Nanobody variants against the Dok-7 PTB domain

The target is the IRS-type PTB domain of human Dok-7, an adaptor protein that activates the kinase MuSK at the neuromuscular junction. The site is a surface of β-strands, bordered by loops and part of a helix, with a mix of hydrophobic and charged side chains.

Target sequence: RYALGEVHRFHVTVAPGTKLESGPATLHLCNDVLVLARDIPPAVTGQWKLSDLRRYGAVPSGFIFEGGTRCGYWAGVFFLSSAEGEQISFLFDCIVRGISPTKGPF

Starting nanobody: QWQLVESGGGLVQAGGSLRLSCTASGFTSSIWMTGWYRQTAGNEREWVAFILSSGTTLYADSVKGRFTISRDNAKNTVYLQMNSLKPEDTAVYYCATFDDGPRLAASWGQGTPVTVSS

Computed backbone of the complex, before any changes:
Amino acid sequence: RYALGEVHRFHVTVAPGTKLESGPATLHLCNDVLVLARDIPPAVTGQWKLSDLRRYGAVPSGFIFEGGTRCGYWAGVFFLSSAEGEQISFLFDCIVRGISPTKGPF
Amino acid sequence: QWQLVESGGGLVQAGGSLRLSCTASGFTSSIWMTGWYRQTAGNEREWVAFILSSGTTLYADSVKGRFTISRDNAKNTVYLQMNSLKPEDTAVYYCATFDDGPRLAASWGQGTPVTVSS
Repeated sequence: RYALGEVHRFHVTVAPGTKLESGPATLHLCNDVLVLARDIPPAVTGQWKLSDLRRYGAVPSGFIFEGGTRCGYWAGVFFLSSAEGEQISFLFDCIVRGISPTKGPF
Repeated sequence: QWQLVESGGGLVQAGGSLRLSCTASGFTSSIWMTGWYRQTAGNEREWVAFILSSGTTLYADSVKGRFTISRDNAKNTVYLQMNSLKPEDTAVYYCATFDDGPRLAASWGQGTPVTVSS
């Protein structure tokens, strides 16, 4: 959340078939912002606000997320291959705060 | 959770084709995404293709242009059409569904073996 200001980093591989350059990259999470940066040469290749994501979660072999229309050019579905998909998903849940499967009934 | 039954696997020569089917049954939460994974002995599962409820498809680089994922909602079935098969496509293929919940609860089939001979 905004009070902590920590930057969390995960090494990932960006799946082909989207607007993103496929290959090795680092996923950065700071507060409510998700930044994807290729490793060599270093460059930001995508950026999202977590609140603009329709959904996200861990799947076997990685982590997947969907940017809604508020993401503009970055709308769409993106898949990051990673052994840390569960850790990424947990951190997203913590940051977003309103996404808890154990919170009260509808 | 959905109950999933895969079919269509078998033995085929390199360059050949197979069509895998994954039929879902049951009344549970909405499915956001259905995918195919494959696994070879001694290795972790790898994703092959995903199809989302929107119709959006994603493919692993190793199968792009050769495999096509599609859905028939009337039959509650997702297909994987596999063309131009190579020996490296030999694996057990698994169907998985991921629900529309925030945790993407998964359901898995039993797997269908595919062997591509050279």

All structures and binding outcomes here are computed predictions, not measurements. Numbering runs sequentially along each chain, not by an antibody scheme, and residues belong to the nanobody unless marked as the target's.

In the starting design, W32 of CDR1 lies against target R55 and I64 and hydrogen bonds to target E66. In CDR3, D100 and R103 form salt bridges with target R55 and D93, respectively. Framework residues meet the target's loop at P60 and S61. Each mutant is made from, and compared with, the working design, meaning the best so far.

The mutant L52→A/F98→Y scores about the same as the start. Alanine in CDR2 gives up most of leucine's contact with target V77, but M33 and T56 now reach that residue and may compensate. In CDR3, tyrosine keeps phenylalanine's contact with target V59 and loses the one with target P60.

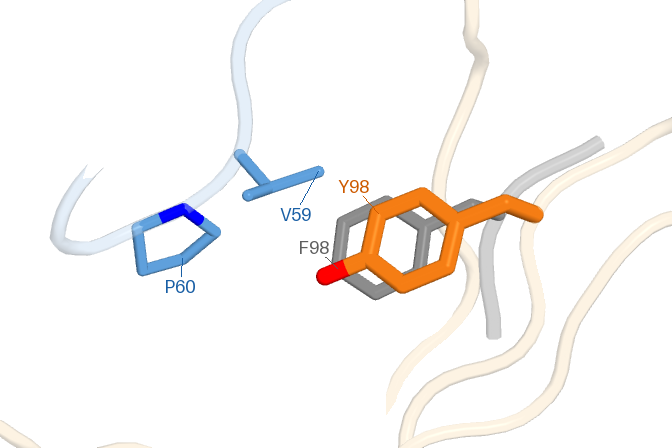
F98→Y beside target V59 and P60, with the old side chain gray, the new one orange and target residues blue. Only one of the repeated predictions is pictured each time, with dashes for its possible hydrogen bonds; some don't hold up in repeat predictions, and the text doesn't count them.

L52→T/L104→G leaves predicted affinity about where it was. Threonine still touches target V77. Glycine trades leucine's packing against target Y56 and G57 for a main-chain hydrogen bond with target Y56, while F50 shifts from target F79 to target V59.

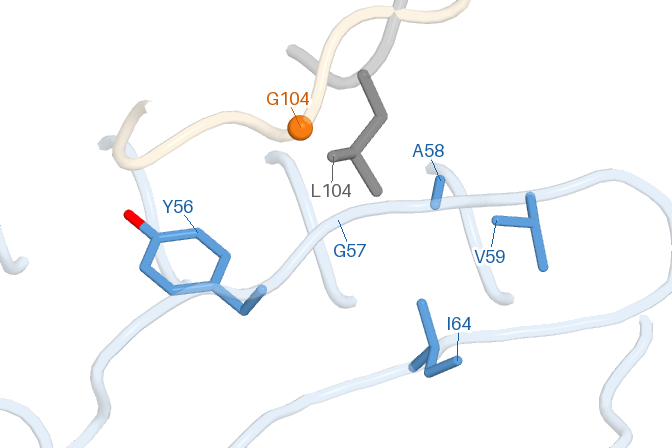
L104→G with target Y56, G57, V59 and I64.

D100→N also scores level with the start. The neutral amide cannot keep the salt bridge to target R55, and the bridge from R103 to target D93 disappears too. Neither charge pair seems essential in this setting.

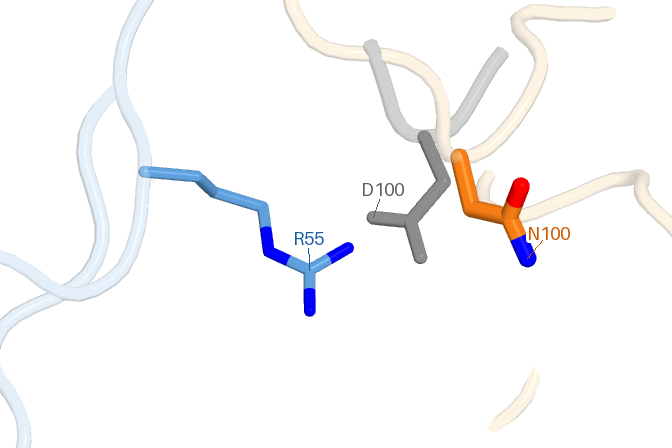
D100→N beside target R55.

With P102→R, predicted binding is essentially unchanged. Proline only grazes target Y56, whereas arginine rests against it, pairs with its backbone and hydrogen bonds to the backbone of target L50. Y37 and F98 each lose an interaction with target P60, which may offset these gains.

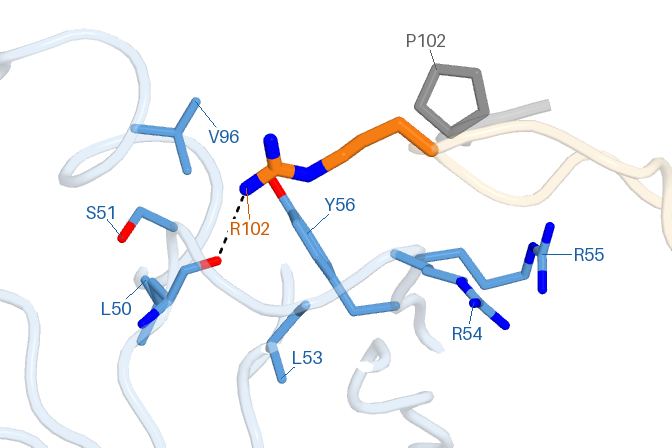
P102→R near target L50, R55 and Y56, with the old binder overlaid on the new pose.

Y59→K/D100→E makes no appreciable difference to predicted affinity, so the start remains the working design. Position 59 only brushes target P16 with either side chain. The longer glutamate preserves the salt bridge to target R55 and adds packing there, while R103 loses its bridge to target D93.

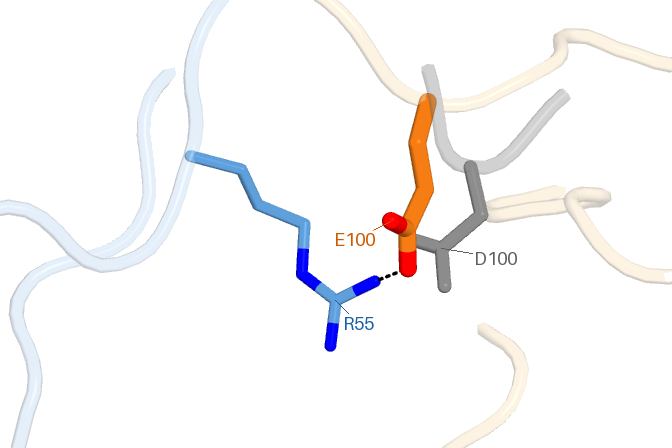
D100→E beside target R55.

F98→Y/A105→T scores above the start and becomes the working design. Tyrosine again holds target V59 and releases target P60, and position 105 has no stable target contact before or after. Nearby, the backbone of G101 gains a hydrogen bond to target R55, and L104 reaches target I64. CDR3 may be settling differently, but neither change is tested alone, so the credit belongs to the pair.

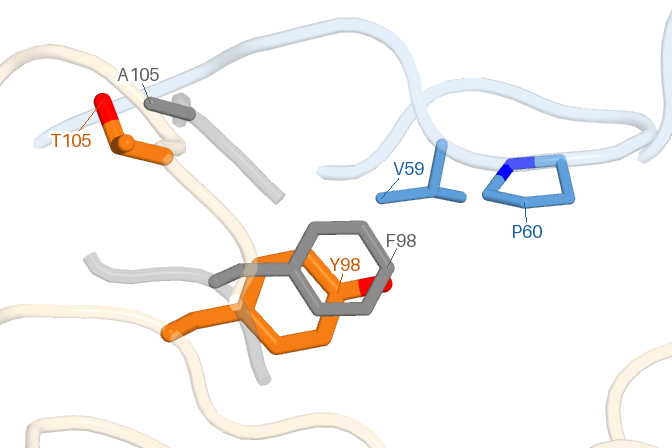
F98→Y and A105→T, with target V59 and P60.

L52→A/L104→P is predicted to strengthen binding, and both changes are carried forward. Alanine largely lets go of target V77. Proline sits against target R55, where leucine touched target Y56, G57 and I64. D100 exchanges its salt bridge with target R55 for a hydrogen bond from its own backbone, and P102 pairs main chain to main chain with target Y56. Proline's rigidity may help hold CDR3 along this strand, though its effect cannot be separated from alanine's.

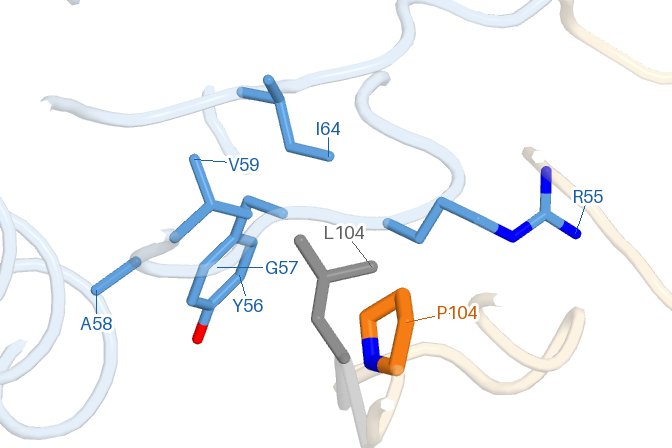
L104→P with the target stretch from R55 to V59, and target I64.

D100→N, made on this new background, scores about the same and is not kept. Either residue bonds to target R55 through its backbone, which needs no side-chain charge. New hydrogen bonds from Y37 and R103 to the target's main chain bring no clear benefit.

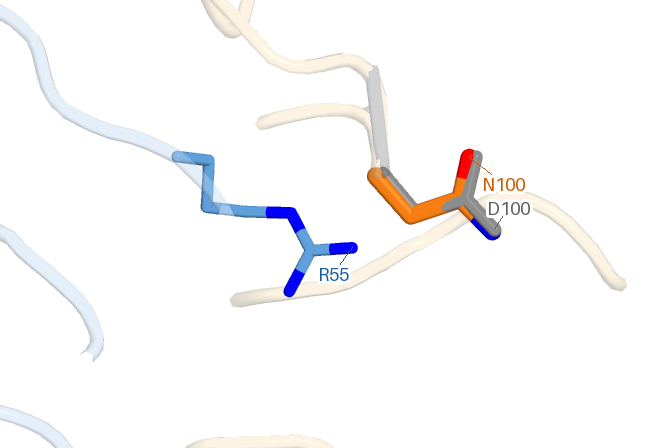
D100→N next to target R55.

R103→V scores far below the working design. Arginine lies against target Y56 and forms a salt bridge with target D93; with valine, the nanobody cannot be placed reliably. A short, branched, uncharged side chain probably fills neither role. Earlier mutants lose the bridge without penalty, so arginine's reach and packing may matter as well as its charge.

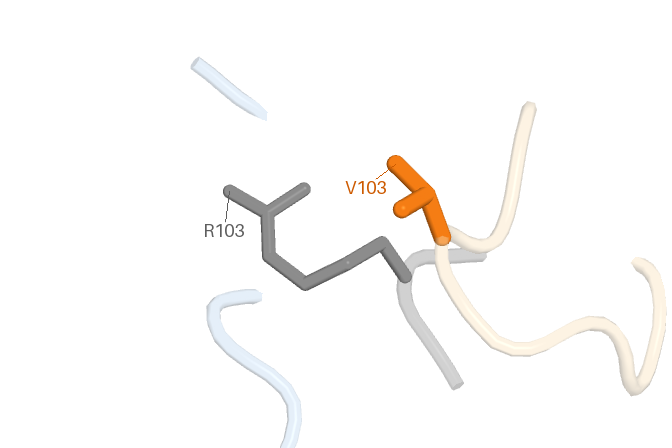
R103→V, with the old binder overlaid on the new pose and no target residue near enough to draw.

With M33→L in CDR1, predicted affinity is higher, and the change joins the working design. Methionine touches target V77 in the preceding design, while leucine contacts target I64, and Y37 regains its hydrogen bond to the backbone of target P60. The less flexible leucine may fit this hydrophobic patch more snugly.

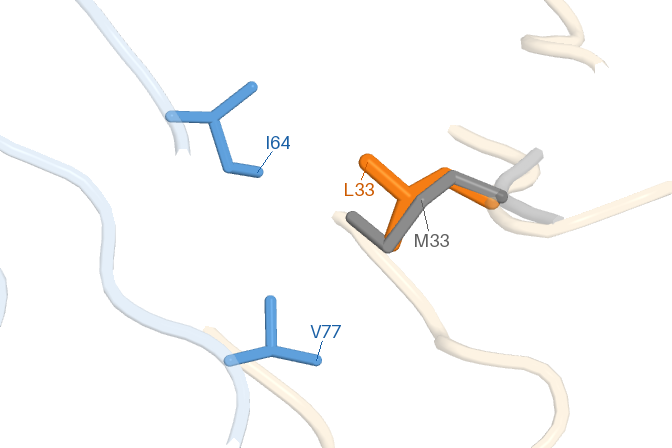
M33→L with target I64 and V77.

W32→Q/A52→F is predicted to weaken binding greatly, and no dependable bound structure emerges. Glutamine removes an indole that spans target R55, I64, F65, E66 and V77, while phenylalanine adds bulk where alanine hardly meets target V77. Lost packing, crowding or both could be responsible.

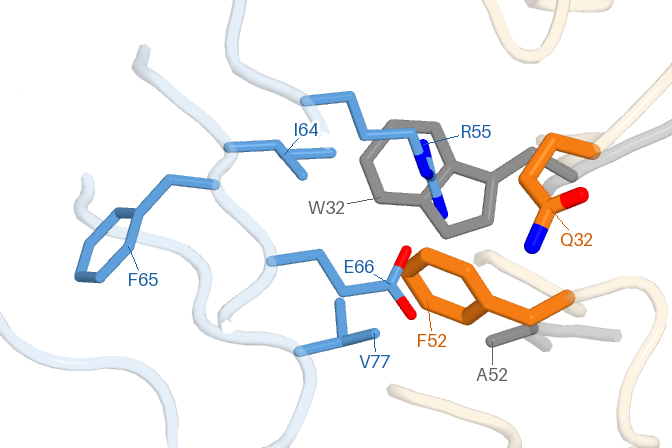
W32→Q and A52→F, with target R55, I64, F65, E66 and V77.

D100→N, now alongside L33, scores slightly above the working design and is kept. The backbone hydrogen bond to target R55 is present before and after, so the contacts do not explain this small gain.

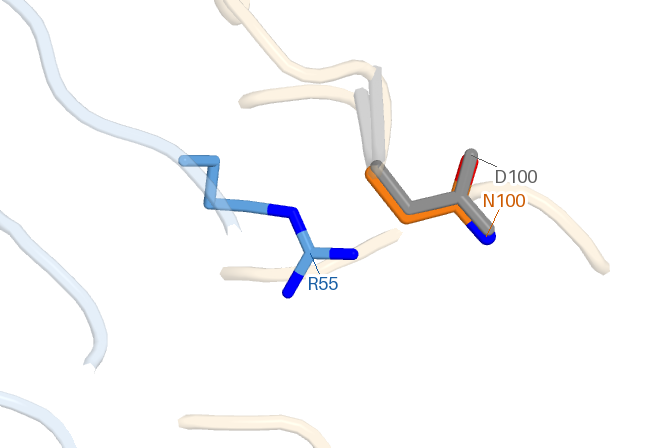
D100→N and the neighbouring target R55.

P102→E leaves predicted binding much the same and is not carried forward. Glutamate makes the same main-chain bond with target Y56 as proline, although L33 and F50 lose touch with target I64. Together with the earlier arginine, this suggests that position 102 works mainly through its backbone.

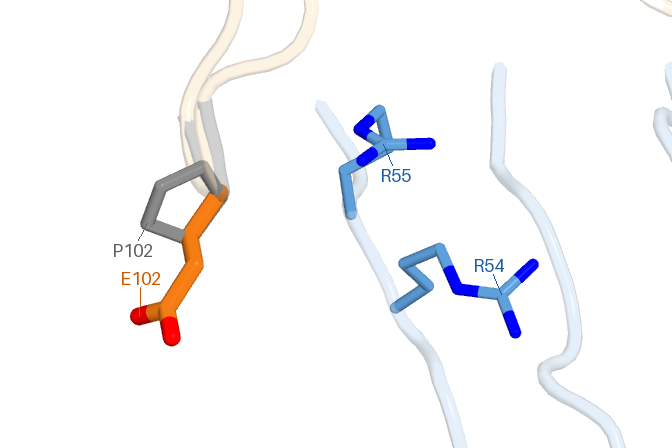
P102→E near target R54 and R55.

For W32→Y/Y98→M, predicted affinity is far lower, and the bound arrangement is too uncertain to read. Tyrosine is aromatic but may not reproduce tryptophan's broad packing or its hydrogen bond to target E66. Methionine also replaces the ring against target V59, so the loss cannot be assigned to either position.

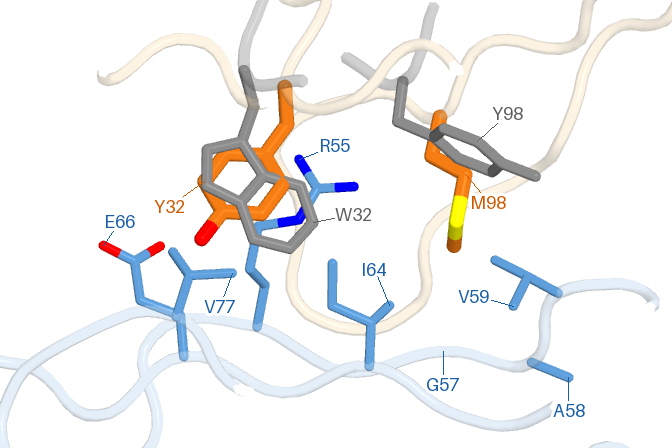
W32→Y and Y98→M, with target R55, V59, I64, E66 and V77.

The best design overall is M33→L/L52→A/F98→Y/D100→N/L104→P/A105→T. It scores far above the start, and its interface is predicted with moderate confidence.

Final nanobody: QWQLVESGGGLVQAGGSLRLSCTASGFTSSIWLTGWYRQTAGNEREWVAFIASSGTTLYADSVKGRFTISRDNAKNTVYLQMNSLKPEDTAVYYCATYDNGPRPTASWGQGTPVTVSS

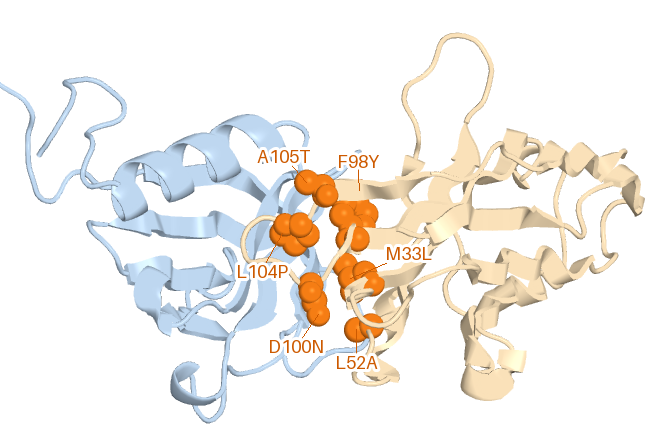
The whole final complex, with the target pale blue, the nanobody pale orange and side chains that differ from the start as orange spheres.

The predictions favor a binder that covers the target's hydrophobic I64, V77 and F79 and lays CDR3 along target R55 and Y56. Tryptophan at 32 and leucine at 33 provide that cover together with the aromatic W47 and F50, while Y37, R45 and W108 hold the target's P60–S61 loop. In CDR3, the favored residues are an aromatic at 98 against target V59 and a long, positive arginine at 103, reaching target Y56 and D93. Positions 100 to 102 bond through their backbone, and 100 and 102 tolerate differences in charge, with a slight preference for asparagine at 100 in the final context. Y98 with T105, and A52 with P104, are supported only as pairs. The predictions argue against shortening R103 to valine, and against replacing W32, although both mutants that replace it carry a second change.